# A nanobody against 3-oxoacyl-[acyl-carrier protein] reductase

The starting design, a 123-residue nanobody, lay across a helix-and-loop stretch of 3-oxoacyl-[acyl-carrier protein] reductase, using all three CDRs and part of its framework. All structures and binding effects described here were computed, and none was measured.

Target sequence: MNTIDLNGKTAVVTGGAQGIGFAVAQRFIASGARVAIWDLDAARGADAVASLGEQAHFVRVDQADLGSVEAAAQATRDALGHVDILVANAGIAGSNGPTVDYDPAEFRKVIDVNLIGVFHVCRTLLPDMIAQGYGRVINVASIAGKEGNPNACAYSASKAGVIALTKTLGKETAALDIAVNCITPAAARTRIFEQMSQTHIDYMLSKIPRGRFLEVEEAANMVAWLASAENSFTTGAVFDLSGGRATY

Starting design: EVQLVESGGGVVQPGGSLRLSCAASGFTIKYYFMYWYRQAAGIERELIASISDEGKTEYVDSVKGRFTISRDNSENTMYLQMNSLRAEDTGLYYCTASSPDLPDSDDRNYRYWGQGTLVTVSS

Structure prediction before any mutation:
Amino acid sequence: MNTIDLNGKTAVVTGGAQGIGFAVAQRFIASGARVAIWDLDAARGADAVASLGEQAHFVRVDQADLGSVEAAAQATRDALGHVDILVANAGIAGSNGPTVDYDPAEFRKVIDVNLIGVFHVCRTLLPDMIAQGYGRVINVASIAGKEGNPNACAYSASKAGVIALTKTLGKETAALDIAVNCITPAAARTRIFEQMSQTHIDYMLSKIPRGRFLEVEEAANMVAWLASAENSFTTGAVFDLSGGRATY
Amino acid sequence: EVQLVESGGGVVQPGGSLRLSCAASGFTIKYYFMYWYRQAAGIERELIASISDEGKTEYVDSVKGRFTISRDNSENTMYLQMNSLRAEDTGLYYCTASSPDLPDSDDRNYRYWGQGTLVTVSS
């Protein structure tokens, strides 16, 4: 593990109770940060904080609800004092099916969580970073936001929106020591692959030139650097984690 | 509301047959990989059969030649035909639907689970 200095930094990780978000929280703590895990699932959130130890705090949030986000931000300020780093990782997949048959209510729900939710979190926490003249924001988008996945119209649109939002925020905050970037993972190895058929695994691997899934720790390593003060120049950028699937 | 409902379980003698059904509502199974899992008492769920969205099937060795997974997209239902049943096939059988392209940042809500149907093979 490369040495990345996050000592004295405080972070919010949304969707931090599992997957990439949990790996990011682990890496941030290992690098000296304190972390607030924002998640809708209180039971998983409690388990995550128990595993992460005293440098982690749990805050229940529904990011589709601006009032919930504002309350979570205040609870986080009360616990941590300030917020230096935001990792906006929470989201949902939505249903799978062709656009012409897609339930409009389901489309709206995915947009509300994945795009509007990220907007709520960024708009609520960025003012603190602007006031202190320092911040690092990493939005977790997806390869689907670059390429579009068939049968995933709401998810793809939402993640493309997150990419565009990242670019806008990077430009708007560029005069300060604030960086706003995103990552675009493809499939990441989680415990769910232990329960999948080889046919399903082979299908997903066929799209990845590296011939293997992203490990969540590999995503966390990139996010840790993006979150550090050494990232003093790159903002509004899209960092690919697709294993060569996308080259832009 | 998304729902998967398993049915067709019951008590059967060794060598007997059962047909399990997995009926979906609130989404269309056509665009999903579908799975059957089995959970015996005190053991974790184990994958036993899968069928891709294009109809390609796969089985664990312990059920090959005895079990057949199939799907009827027009009925929005998946099936498991279980023949030559053995005592070790006793357990709670679950179906699941999983998106072919798993989202990497949102590993919740990409897979739907049923409640299970009990199969008991006893003499």

Numbering is sequential along each chain and follows no antibody scheme. Binder Tyr31 and Tyr32 met the target loop around Asn96, while binder Tyr35 and Glu58 hydrogen-bonded along target Ser197 to His200. CDR3 covered target Ile192, Phe193, Met196 and Met204. Each step made two replacements in the incumbent, the best binder so far.

## Step 1: Ser98 to Lys, Pro100 to Arg

Ser98 grazed target His200; Pro100 bonded to that histidine through its backbone and leaned on target Tyr203. In predicted binding, the replacements left the binder on par with the incumbent, which was retained. Lys98 reached target Gln195 and Met196, and Arg100 hydrogen-bonded to Tyr203, but losses elsewhere may have offset these gains.

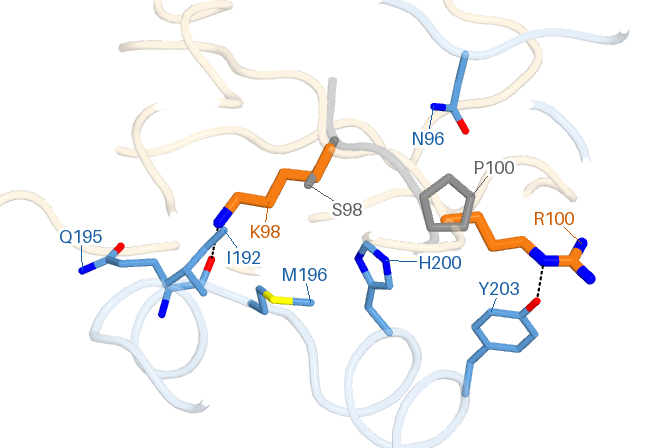
Ser98 to Lys and Pro100 to Arg near target Met196, His200 and Tyr203, with old side chains gray, new ones orange and target residues blue. Throughout, dashed lines are the polar contacts of just the one model drawn; the text goes by what most predictions agree on, which may be fewer bonds.

## Step 2: Leu102 to Ile, Tyr110 to Trp

Leu102 lay against target Phe193, Met196 and Met204, and Tyr110 against target Ile192. With these replacements, predicted affinity rose, and both were carried forward. Ile102 added target His200 to its neighbors, while Trp110 stayed on Ile192. A closer hydrophobic fit is plausible, though neither change can be credited alone.

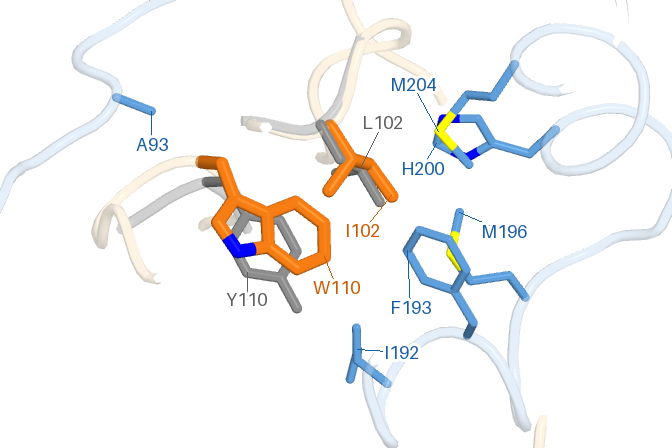
Leu102 to Ile and Tyr110 to Trp near target Ile192, Phe193 and Met204.

## Step 3: Tyr35 to Trp, Pro103 to Met

Tyr35 touched target Met196 and hydrogen-bonded to target Ser197 and His200; Pro103 rested on target Ala93 and Tyr155. Versus the incumbent, the variant was predicted to bind far more weakly. Met103 still reached Tyr155, but Trp35 lost the bonds to His200 and the Ser197 backbone. An indole probably could not reproduce the tyrosine hydroxyl's bonding.

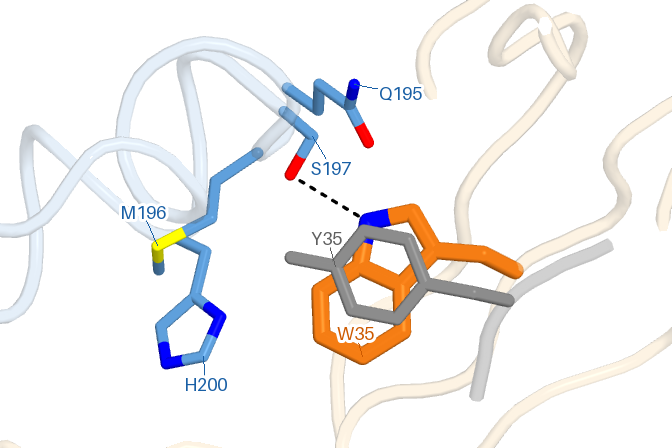
Tyr35 to Trp near target Met196, Ser197 and His200.

## Step 4: Tyr31 to His, Tyr35 to Asp

Tyr31 lined target Asn96 to Pro98, and Tyr35 held target Ser197 and His200. The pair made the binder inferior in modelled binding. His31 preserved the loop contacts, whereas Asp35 found no stable partner, suggesting that aspartate was too short to span the gap.

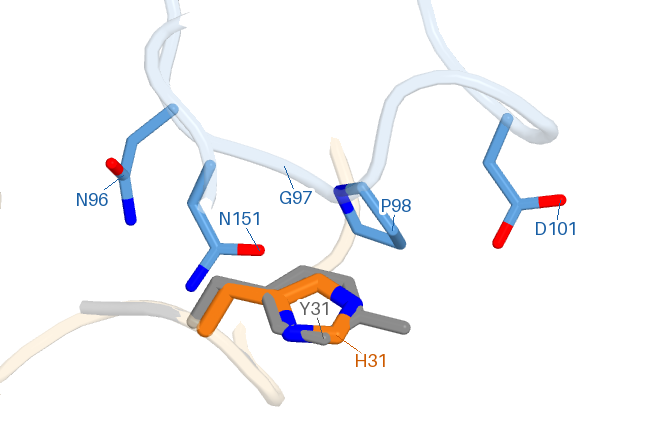
Tyr31 to His near target Asn96, Gly97 and Pro98.

## Step 5: Asp104 to Asn, Asn109 to Gly

Asp104 hydrogen-bonded to target Tyr155 and touched target Pro185 and Ala186; Asn109 skimmed the target loop around Ala93. Computed affinity rose, and the variant became the incumbent. Both new residues made only glancing contact, while binder Asp107 settled against Ala93. Removing a partly buried charge or freeing the backbone may have helped, but the contacts alone did not explain the gain.

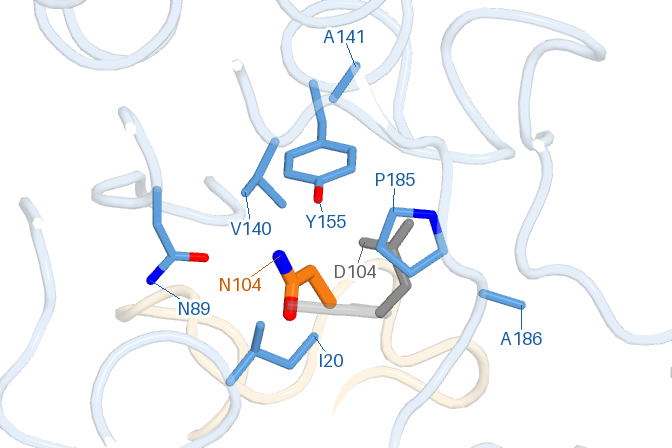
Asp104 to Asn near target Tyr155, Pro185 and Ala186.

## Step 6: Glu58 to Arg, Ile102 to Leu

Glu58 hydrogen-bonded to target Gln198 and Thr199, and Ile102 touched target Met196 and Met204. The variant was predicted to be much the weaker binder. It could not be placed reliably on the target, so its contacts were unknown. Arginine cannot accept backbone hydrogen bonds as glutamate does, which offers one possible cause.

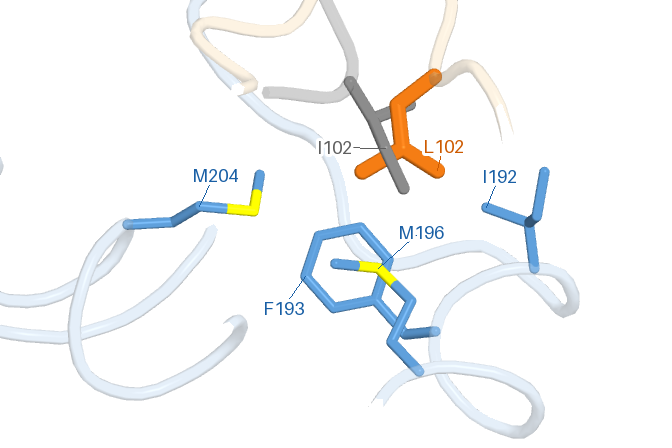
Ile102 to Leu near target Phe193, Met196 and Met204.

## Step 7: Pro100 to Tyr, Trp110 to Val

Pro100 met target His200 and Tyr203, while Trp110 covered target Ile192. In predicted binding, the result was far inferior to the incumbent. Both new residues kept those partners, but binder Tyr35, Asp101 and Asp106 each lost hydrogen bonding. Proline's rigidity or tryptophan's bulk may have supported the wider interface.

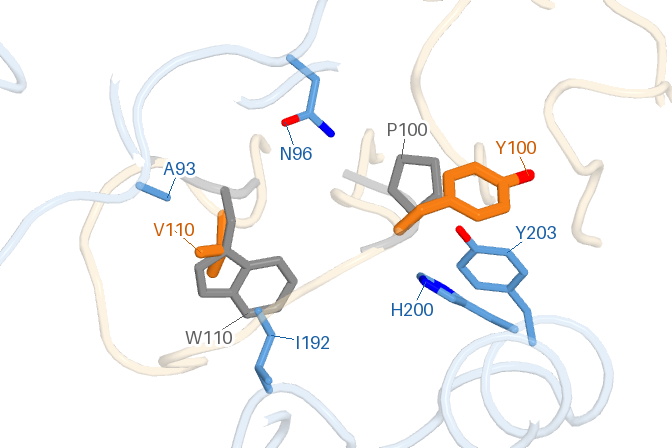
Pro100 to Tyr and Trp110 to Val near target Ile192, His200 and Tyr203.

## Step 8: Trp110 to Leu, Tyr112 to Asp

Trp110 lay on target Ile192, and Tyr112 brushed target Ser95. With these replacements, modelled affinity fell sharply. Neither new residue held a lasting contact, the nanobody shifted, and binder Asp106 lost its bonds to target Ile20 and Gly21. One or both aromatic rings probably braced CDR3.

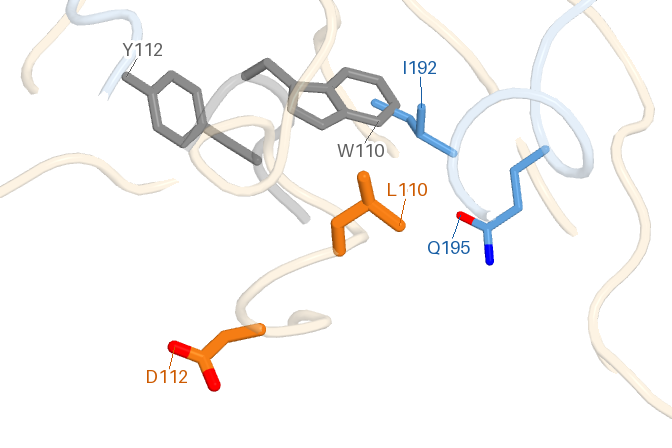
Trp110 to Leu and Tyr112 to Asp near target Ile192 and Gln195, with the old binder laid onto the new pose.

## Step 9: Tyr32 to Ile, Ser99 to Asp

Both old residues touched target Asn96, with Tyr32 bonding to its backbone; Ser99 also bonded to target His200. Against the incumbent, this variant was expected to bind far more weakly. Asp99 gained a bond to Asn96, but Ile32 made none, binder Tyr31 lost its own, and the nanobody moved. The missing hydroxyl or the added charge may have unsettled this edge.

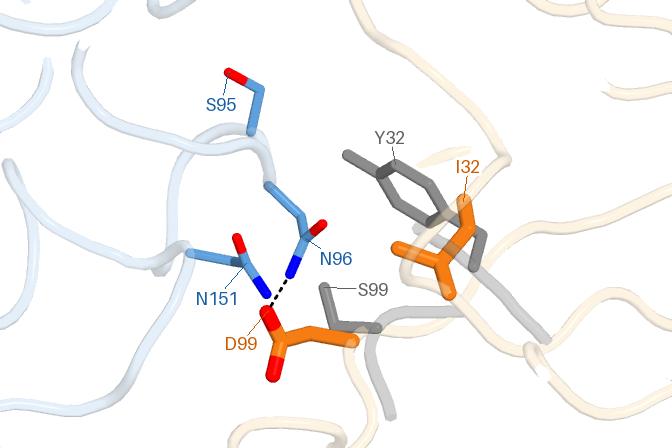
Tyr32 to Ile and Ser99 to Asp near target Ser95, Asn96 and Asn151.

## Step 10: Ile102 to Leu, Trp110 to Tyr

Ile102 contacted target Met196 and Met204, and Trp110 target Ile192. Restoring the starting residues made predicted binding inferior. Leu102 added target Phe193 and Tyr110 kept Ile192, but binder Tyr35 lost a bond to target Ser197. As in step 2, side-chain shape seemed to matter. Because leucine allowed a defined pose here, Arg58 became the likelier cause of the uncertain placement in step 6.

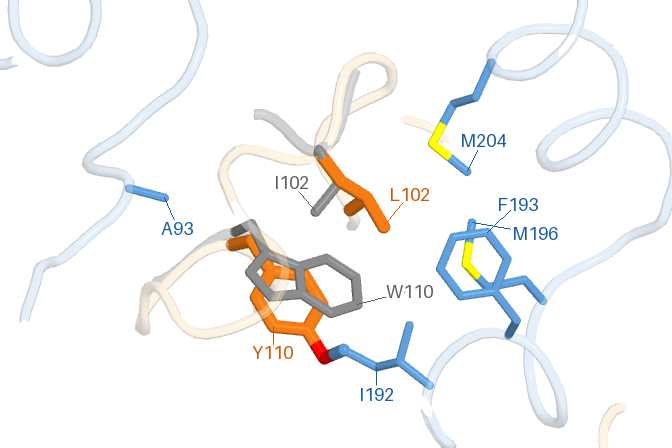
Ile102 to Leu and Trp110 to Tyr near target Ile192, Phe193 and Met196.

## Step 11: Asp106 to Thr, Arg111 to Tyr

Asp106 hydrogen-bonded to target Asn89 and the backbone of target Ile20 and Gly21; Arg111 scarcely reached target Ile192. Computed affinity fell. Tyr111 settled on Ile192, but Thr106, though still beside Ile20, made none of those bonds. Consecutive backbone amides often cradle a carboxylate, which threonine probably imitated poorly.

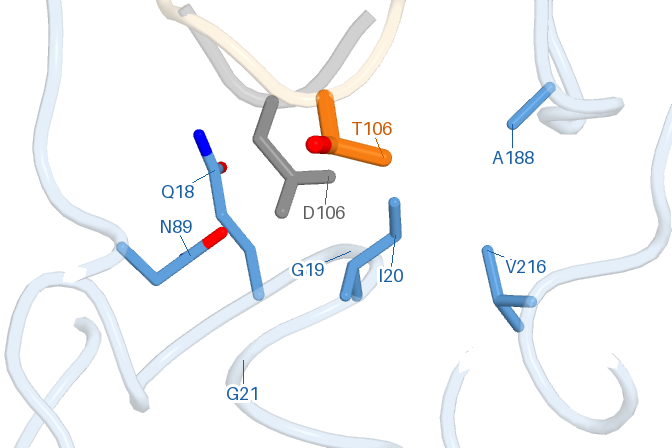
Asp106 to Thr near target Ile20, Gly21 and Asn89.

## Step 12: Pro103 to Ile, Gly109 to Gln

Pro103 rested on target Tyr155, and Gly109 grazed target Ala93 and Gly94. The variant was modelled as a much weaker binder than the incumbent. Ile103 gained contact with Ala93 and a backbone bond to Tyr155, while Gln109 remained peripheral. Binder Tyr35 and Asp106 lost bonds, however, suggesting that proline, glycine or both had maintained a useful loop shape.

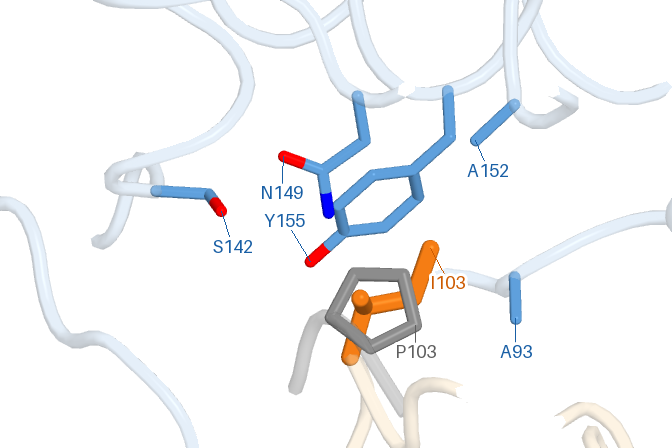
Pro103 to Ile near target Ala93 and Tyr155.

## Step 13: Tyr31 to Ala, Ser99 to Gly

Tyr31 covered target Gly97 and Pro98, and both old residues contacted target Asn96. The replacements left the binder inferior in predicted binding. Ala31 touched target Asn96 and Asn151, while Gly99 kept only the backbone bond to target His200. The nanobody shifted and binder Asp106 lost contacts, perhaps because the trimmed residues no longer steadied the approach.

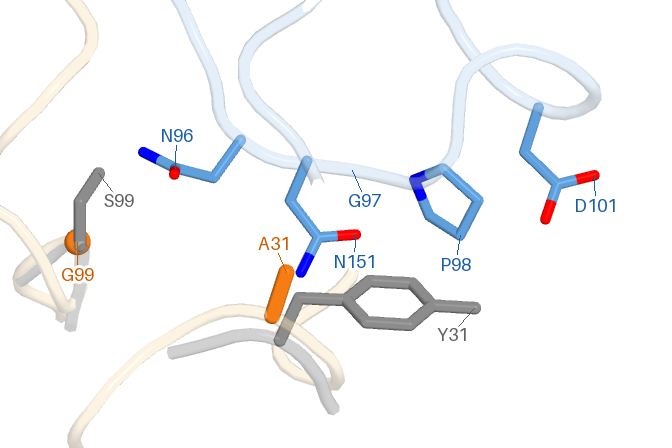
Tyr31 to Ala and Ser99 to Gly near target Asn96, Gly97 and Pro98.

## Step 14: Ser98 to Ile, Arg111 to Ile

Ser98 and Arg111 lightly touched target His200 and Ile192, respectively. With the two isoleucines, predicted affinity rose, and both were kept. Ile98 nestled against target Met196 and His200, whereas Ile111 remained marginal. Filling space beside the methionine is a plausible reason, although removing the arginine's charge may also have contributed.

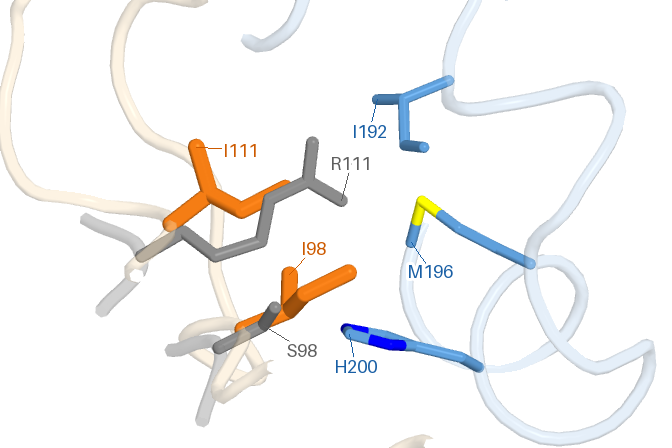
Ser98 to Ile and Arg111 to Ile near target Ile192, Met196 and His200.

## Step 15: Ile98 to Asp, Asp106 to Lys

Ile98 sat against target Met196 and His200, while Asp106 bonded to target Ile20, Gly21 and Asn89. Versus the incumbent, the variant was predicted to be far weaker. In an altered pose, Asp98 retained only His200, and Lys106 left the aspartate's site for Met196. Charge beside a nonpolar surface and a cation facing backbone amides were both likely mismatches.

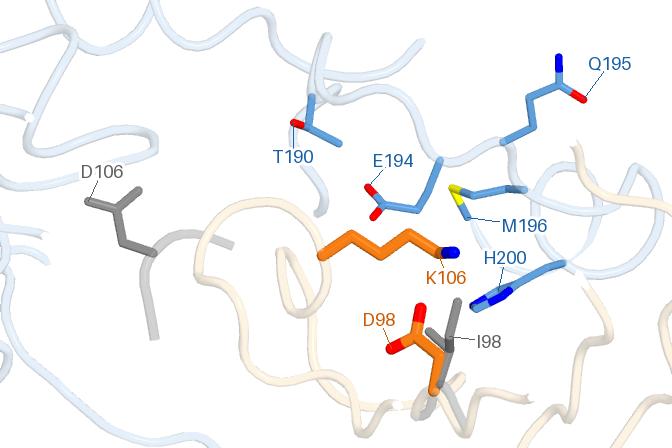
Ile98 to Asp and Asp106 to Lys near target Met196 and His200, with the old binder laid onto the new pose.

## The final design

The best design came from step 14 and was predicted to bind far better than the start, with a confidently modelled interface. It carried Ser98 to Ile, Leu102 to Ile, Asp104 to Asn, Asn109 to Gly, Tyr110 to Trp and Arg111 to Ile, all in CDR3.

Final design: EVQLVESGGGVVQPGGSLRLSCAASGFTIKYYFMYWYRQAAGIERELIASISDEGKTEYVDSVKGRFTISRDNSENTMYLQMNSLRAEDTGLYYCTAISPDIPNSDDRGWIYWGQGTLVTVSS

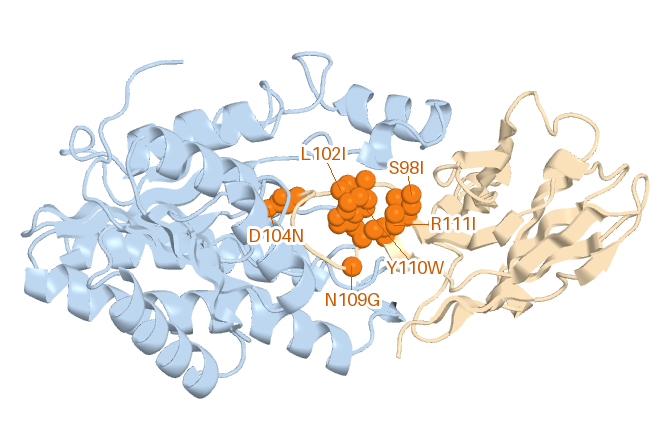
The whole final complex, with the target pale blue, the binder pale orange and side chains that differ from the start as orange spheres.

## What this target wants from a binder

The predictions favored hydrophobic cover for target Ile192, Phe193, Met196 and Met204, supplied by isoleucines at binder positions 98 and 102 and tryptophan at 110. Around this patch they favored well-placed polar groups: binder Tyr35 for target Ser197 and His200, and carboxylates at binder 58 and 106 for exposed target backbone. Tyrosines at binder 31 and 32 suited the target's Asn96 loop. Within CDR3, the preferred designs kept prolines at 100 and 103 and combined neutral Asn104 with Gly109.

Since replacements came in pairs, these individual preferences remain inferences. The predictions argued against reversing the charge at binder 58 or 106, replacing Tyr35, shrinking Trp110, or putting aspartate at 98, 99 or 112. New local contacts often failed to improve predicted binding when established hydrogen bonds were lost elsewhere.